The binder covered a surface made of a helix, the loop after it and the adjoining strand of a Dabb family protein from Sporichthya, a patch rich in charged side chains. The binder was a nanobody, numbered here sequentially along its chain. All structures and changes in binding came from computation, not experiment.

Target: MSGFRHVVMFRWQPEATAEQREAAISALGRLKEEVADLGRLSVGLDAGLAEGNADVVVVGDFPNSEAYLAYQSDPRHTKVVTEYLRPIIAERVALQYEL

Starting nanobody: QVKLQESGGGLVQPGESLTLSCAVSVRSISDYDVGWYRQAPGKQREMVASIQASGGIIYLDSVKGRFTVSRDNTKNTVKLQMNSLKPEDTAIYYCNAWTSGKRVDRNYWGQGTQVTVSS

Folding the sequences together gives this model.
Amino acid sequence: MSGFRHVVMFRWQPEATAEQREAAISALGRLKEEVADLGRLSVGLDAGLAEGNADVVVVGDFPNSEAYLAYQSDPRHTKVVTEYLRPIIAERVALQYEL
Amino acid sequence: QVKLQESGGGLVQPGESLTLSCAVSVRSISDYDVGWYRQAPGKQREMVASIQASGGIIYLDSVKGRFTVSRDNTKNTVKLQMNSLKPEDTAIYYCNAWTSGKRVDRNYWGQGTQVTVSS
């Protein structure tokens, strides 16, 4: 049947250091591997071609919305969000849709 | 514009307690994830305690059992009760509010208050 996709984009705080940004991206890479039982994550960095763009995109592909919701509430996901992302992101926007 | 004002920091001895308070200039604090982060010299800012808009509470592992976060929805304030303070708790403590909104989530910070636990 159809799959399910989650897309989130965020922008770093101006005060976020290169070390902090790298640590966050690395944590997302580990999360991608840790939650592979729930879905497939992909992380992209903005290419720098236009001002005003978000800095990072995370795309998650899941079998269905229930798998996405399980990922959303999973402690492994929540830990990355609270420890690595929330301290250094300024803005976040997200949506989900069926494939 | 959301404004956050911390108070209650200071210099204390190991084992003592402090209460941090934060006034949040919003219509209803219950629409936000609110809490406290800290940053020690040479270290990255880390979450200490957060109260989610949904009501959930999250603590940094090293402070569980010693620190208690609370909020007063009538006064739009967030407090951090810090007991059994240790030298490693020395840091600037920042009040934080995160929009639990639907269009764009935004992060708001106070100016920070210094907590120093003498070694």

## Trial 1: D33Q+V104P+D105N+N107Q

Binder D33 formed a salt bridge with target R86. In CDR3, V104 lay against target E91, D105 held R92 by a salt bridge and a backbone hydrogen bond, and N107 hydrogen-bonded to the backbone of R86, I89 and A90. Binding-wise, the variant was predicted to be severely impaired. It could not be placed reliably on the target. Removing the acidic partners of the arginines may have mattered, but no single substitution could be blamed.

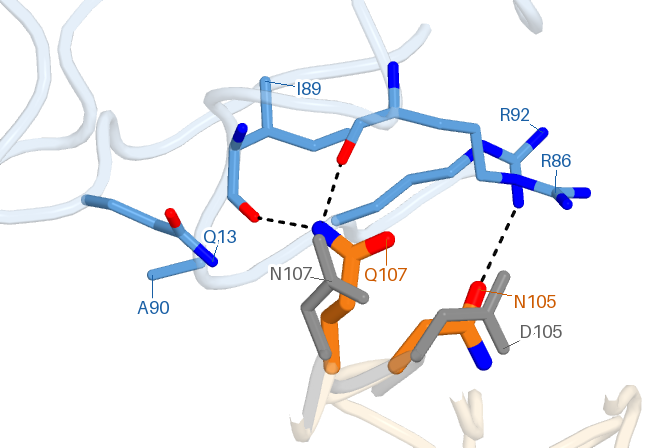
N107Q and D105N near target Q13, R86, I89, A90 and R92, with old side chains gray, new ones orange and target residues blue. Here and below, any dashes link polar atoms that lie close in one sampled model; the text follows the consensus of the predictions, so the two can differ.

## Trial 2: W98F

W98, in CDR3, rested on target R86, I89 and R92. The W98F variant was expected to gain affinity, and became the running best. Phenylalanine kept the same partners. Elsewhere, binder Y37 gained a hydrogen bond to the T82 backbone and contact with R86, and binder Q52 reached T78. The smaller ring may have let the proteins settle closer together.

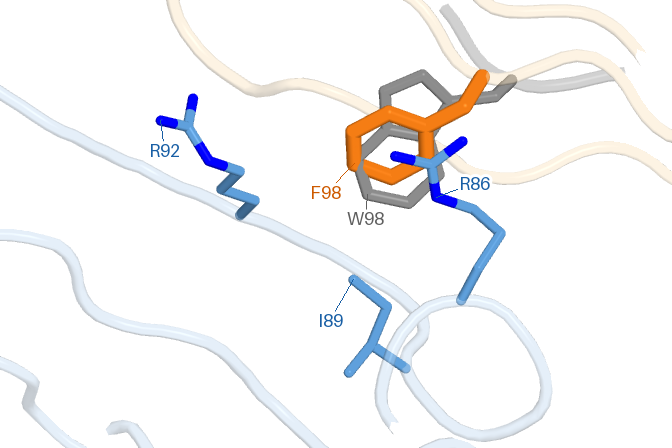
W98F with target R86, I89 and R92.

## Trial 3: S30I+I58E+S100A+K102A

I58, in CDR2, leaned on target K79, while S30 in CDR1 and S100 and K102 in CDR3 had no lasting target contact. With these substitutions, the binder was modelled to grip more tightly than the running best, and all four were carried forward. E58 lay against T78, and the other three stayed clear of the target. An acid near K79 and the removal of a lysine may both have suited this largely basic patch, but neither was tested alone.

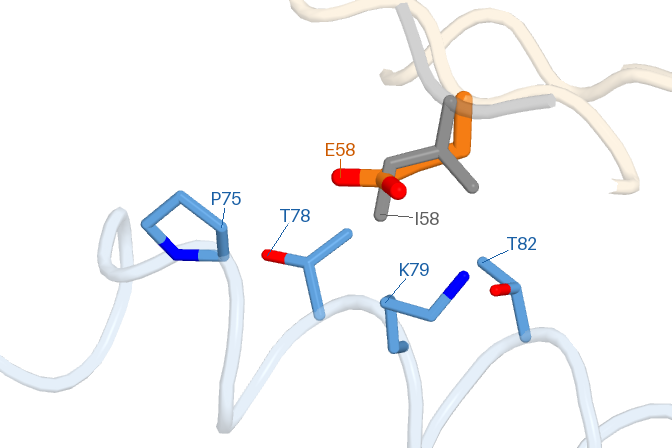
I58E with target P75, T78, K79 and T82.

## Trial 4: D33W+S50Q+F98Q+D105A

Binder D33 and D105 paired with target R86 and R92, F98 sat against both arginines and I89, and S50 in CDR2 grazed T82. Predicted binding was greatly impaired. No dependable bound arrangement emerged. The variant gave up both acids and a nonpolar ring together, so their shares in the loss could not be separated.

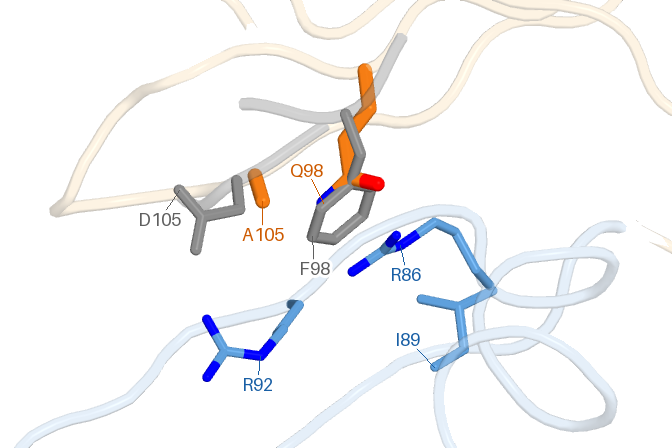
D105A and F98Q with target R86, I89 and R92.

## Trial 5: D105A

Binder D105 met target R92 through backbone hydrogen bonding, packing and a salt bridge. The D105A variant was computed to lose much of its affinity. Alanine kept only the backbone bond, and binder M47 lost contact with E83. Pairing the backbones was apparently not enough without a carboxylate to meet the arginine's charge.

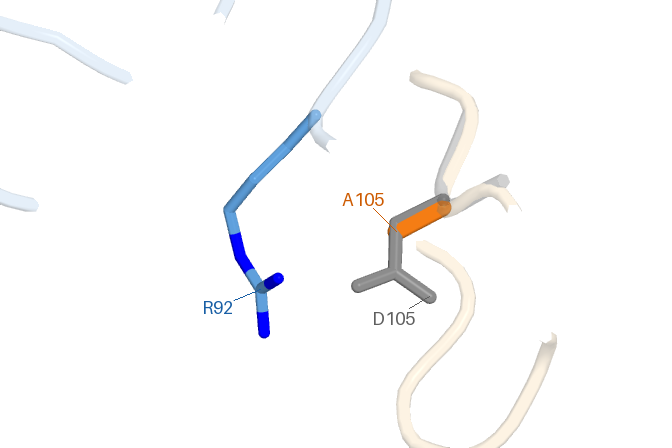
D105A with target R92.

## Trial 6: F98W

Binder F98 lay against target R86, I89 and R92. Once tryptophan was restored, the predicted grip was far looser than that of the running best. W98 touched the same residues, but binder Y37 lost its hold on the T82 backbone and R86, and M47 left E83. This mirrored trial 2 and suggested that the larger ring kept the framework from seating on the helix.

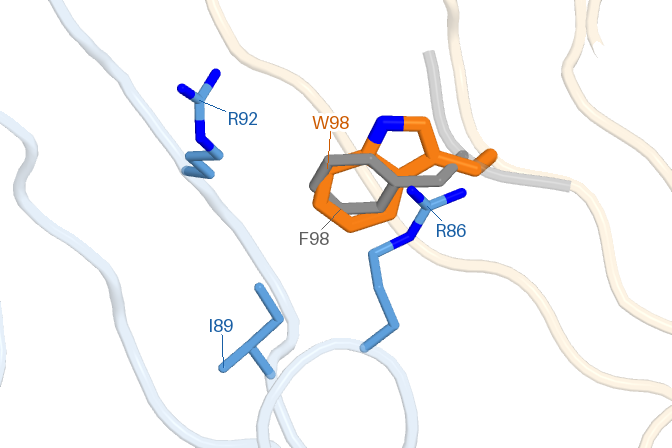
F98W with target R86, I89 and R92.

## Trial 7: Q52F

Q52, in CDR2, touched target T78. In the prediction, binding of the Q52F variant was improved, and it became the running best. F52 spanned T78 and T82, and binder E58 gained a hydrogen bond to T78. These threonines lie a helical turn apart, and their methyl groups probably offered a good seat for a flat, nonpolar ring.

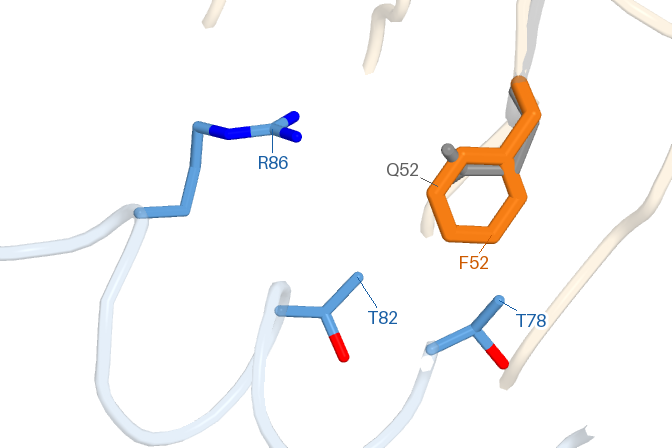
Q52F with target T78, T82 and R86.

## Trial 8: D105A

With F52 now in place, binder D105 still had its salt bridge, packing and backbone bond with target R92. The D105A variant was again predicted to lose affinity heavily. Alanine kept both the backbone bond and the packing this time, but the salt bridge was gone, as was the one between binder D61 and K79. The missing charge pair with R92 was common to both tests and was the likeliest cause.

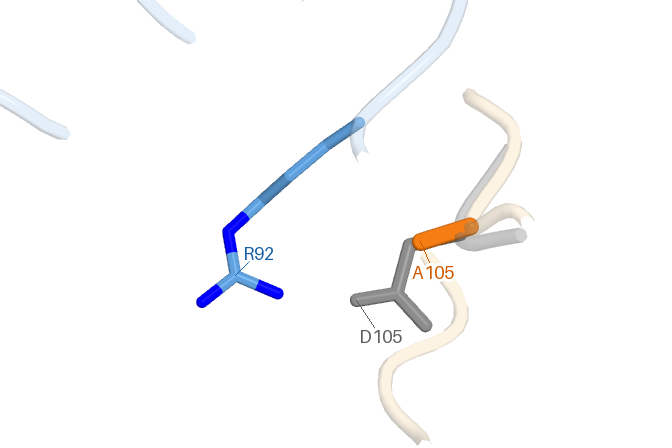
D105A with target R92.

## Trial 9: F98Y

The ring of binder F98 was bordered by target R86, I89 and R92. With F98Y made, the binder was expected to hold on far more loosely than the running best. The model found no convincing position for it. Tyrosine adds only a hydroxyl, so the site may have lacked room or a hydrogen-bonding partner at the ring's tip.

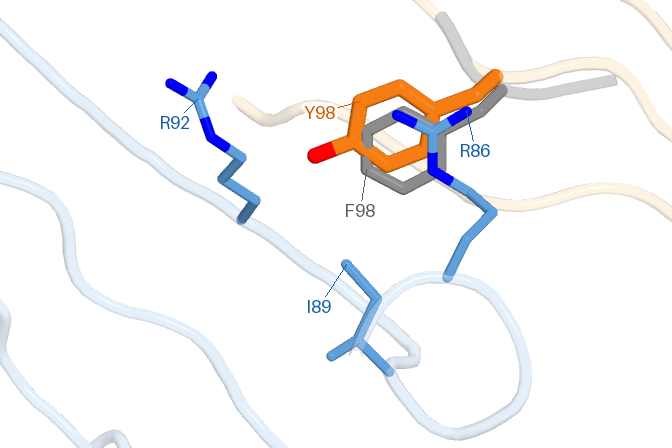
F98Y with target R86, I89 and R92.

## Trial 10: A53V

A53, in CDR2 next to F52, had no persistent contact with the target. Computed binding of the A53V variant was sharply impaired. Valine made no such contact either, so the contacts did not explain the loss. Its branched side chain might have disturbed the loop.

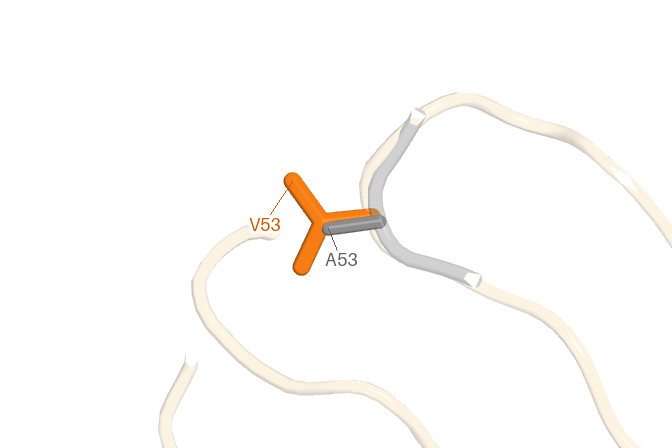
A53V, with no target residue close enough to draw.

## Trial 11: G56S

G56, also in CDR2, stood clear of the target. The G56S variant was predicted to keep about the affinity of the running best, and was not carried forward. Serine likewise stayed off the interface, and the loop seemed to have room for a small side chain.

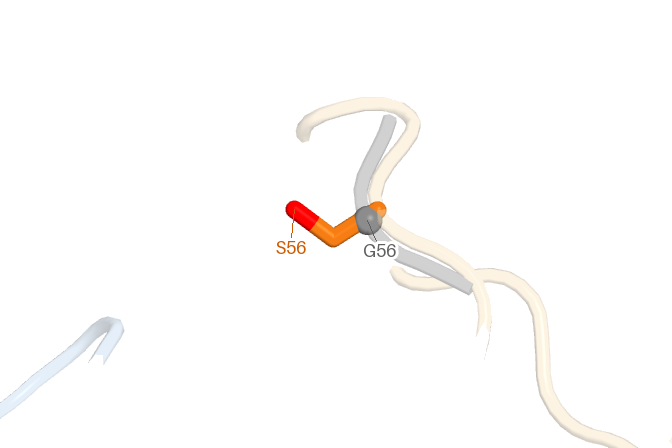
G56S, with no target residue near enough to show.

## Trial 12: G101L

G101, in CDR3, made no regular contact with the target. After G101L, the modelled grip was much looser than that of the running best. Leucine did not engage the target either, leaving no explanation in the contacts. Glycine may have allowed a bend that CDR3 needed.

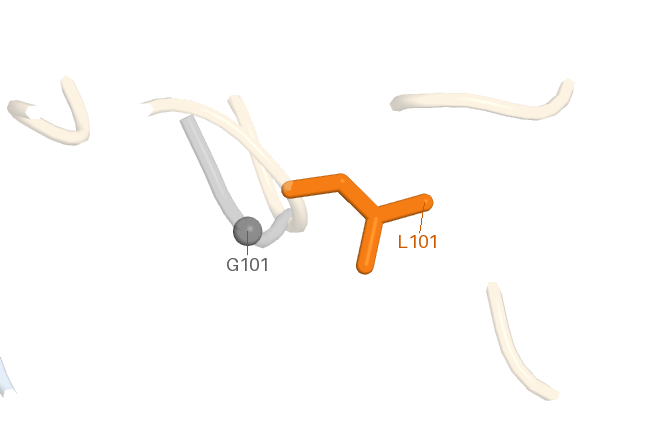
G101L, with no target residue within drawing range.

## Trial 13: F98L

Binder F98 nestled against target R86, I89 and R92. Predicted binding was essentially unchanged, and F98 was retained. Leucine touched both arginines but not I89. Binder S50 and N96 gained hydrogen bonds to R86, and the T99 backbone gained one to R92, while the D33–R86 and D61–K79 salt bridges were lost. These changes may have balanced out. The position seemed to need a nonpolar side chain of moderate size, aromatic or not.

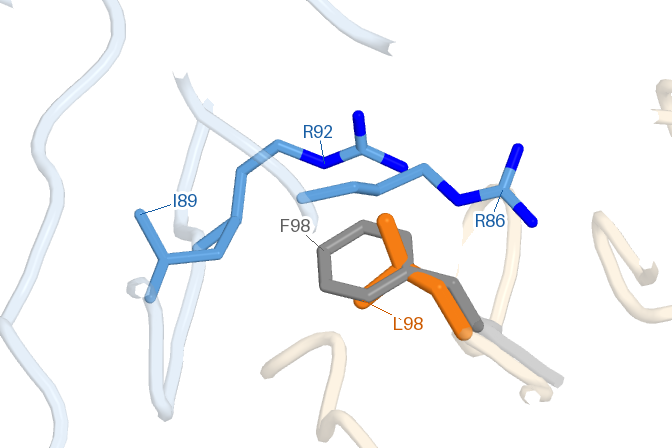
F98L with target R86, I89 and R92.

## Trial 14: S50R

S50, in CDR2, only brushed target T82. The S50R variant was expected to lose a great deal of affinity. No trustworthy complex was obtained. A long, positive side chain could have crowded the helix and been repelled by nearby target R86.

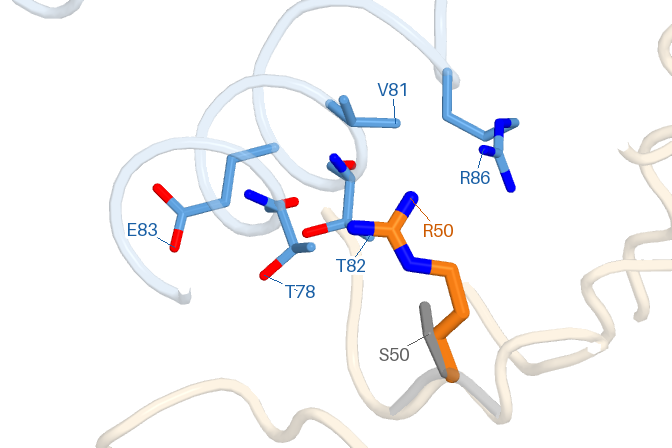
S50R, with the variant laid onto the earlier design's pose, beside target T78, V81, T82, E83 and R86.

## Trial 15: E58Y+F98K+R103K+V104I

Binder E58 by now hydrogen-bonded to target T78, T82 and the K79 backbone, and F98 lay against R86, I89 and R92. In CDR3, R103 skimmed V93 and V104 touched E91. With these substitutions, the binder was computed to grip far more loosely than the running best. Its placement on the target was uncertain. A lysine between arginines and the loss of E58's hydrogen bonds were plausible causes, though neither was isolated.

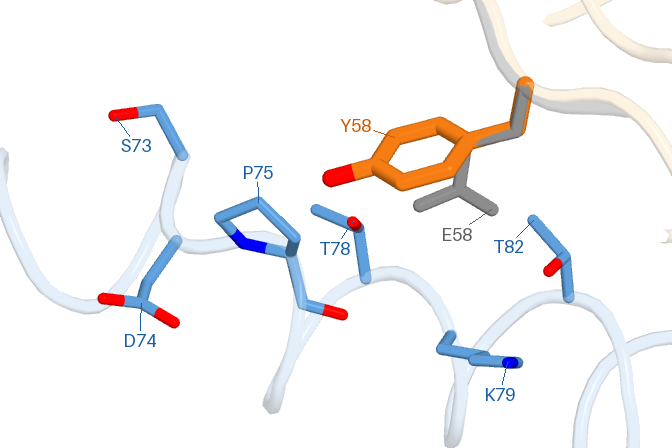
E58Y, with the variant laid onto the earlier design's pose, beside target S73, D74, P75, T78, K79 and T82.

## Trial 16: R106K

R106, in CDR3, formed a salt bridge with target E91. Binding-wise, the R106K variant was predicted to be about the same, and R106 stayed. Lysine made only glancing contact with A90 and E91, and binder D61 lost its salt bridge with K79. Both charge pairs therefore seemed to add little, perhaps because they were exposed to water.

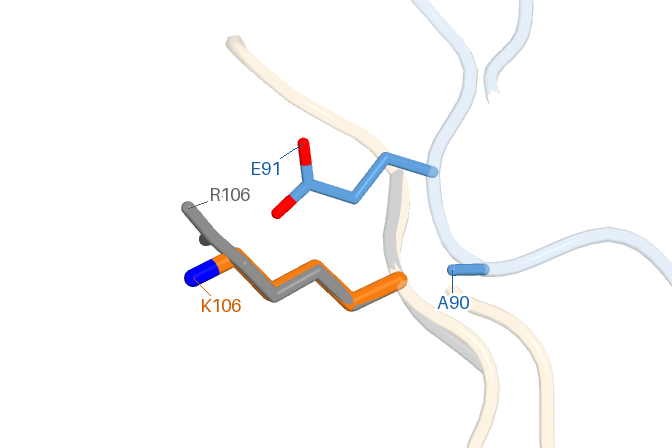
R106K with target A90 and E91.

## What the target favored

The best design overall came from trial 7 and carried S30I+Q52F+I58E+W98F+S100A+K102A. It was predicted to bind far better than the starting nanobody, with a confidently modelled interface.

Best design: QVKLQESGGGLVQPGESLTLSCAVSVRSIIDYDVGWYRQAPGKQREMVASIFASGGIEYLDSVKGRFTVSRDNTKNTVKLQMNSLKPEDTAIYYCNAFTAGARVDRNYWGQGTQVTVSS

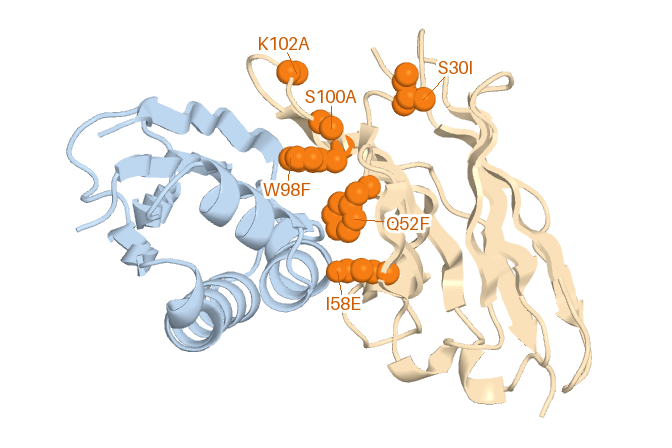
The whole final complex, with the target pale blue, the binder pale orange and the side chains that differ from the start as orange spheres.

Along the target's strand, the predictions favored an acid at binder position 105 to pair with R92, on top of the backbone bonds from D105 and N107. Against target R86, I89 and R92, they favored a medium-sized nonpolar residue at 98, phenylalanine or leucine, which seemed to let binder Y37 reach the helix. On that helix they favored phenylalanine at 52 over T78 and T82. Binder E58 hydrogen-bonded beside it, though its benefit was never isolated. The salt bridges from binder D33, D61 and R106 looked more negotiable.

The predictions argued against tryptophan or tyrosine at 98, alanine at 105 and arginine at 50. They also disfavored valine at 53 and leucine at 101, even though neither position held a steady contact with the target.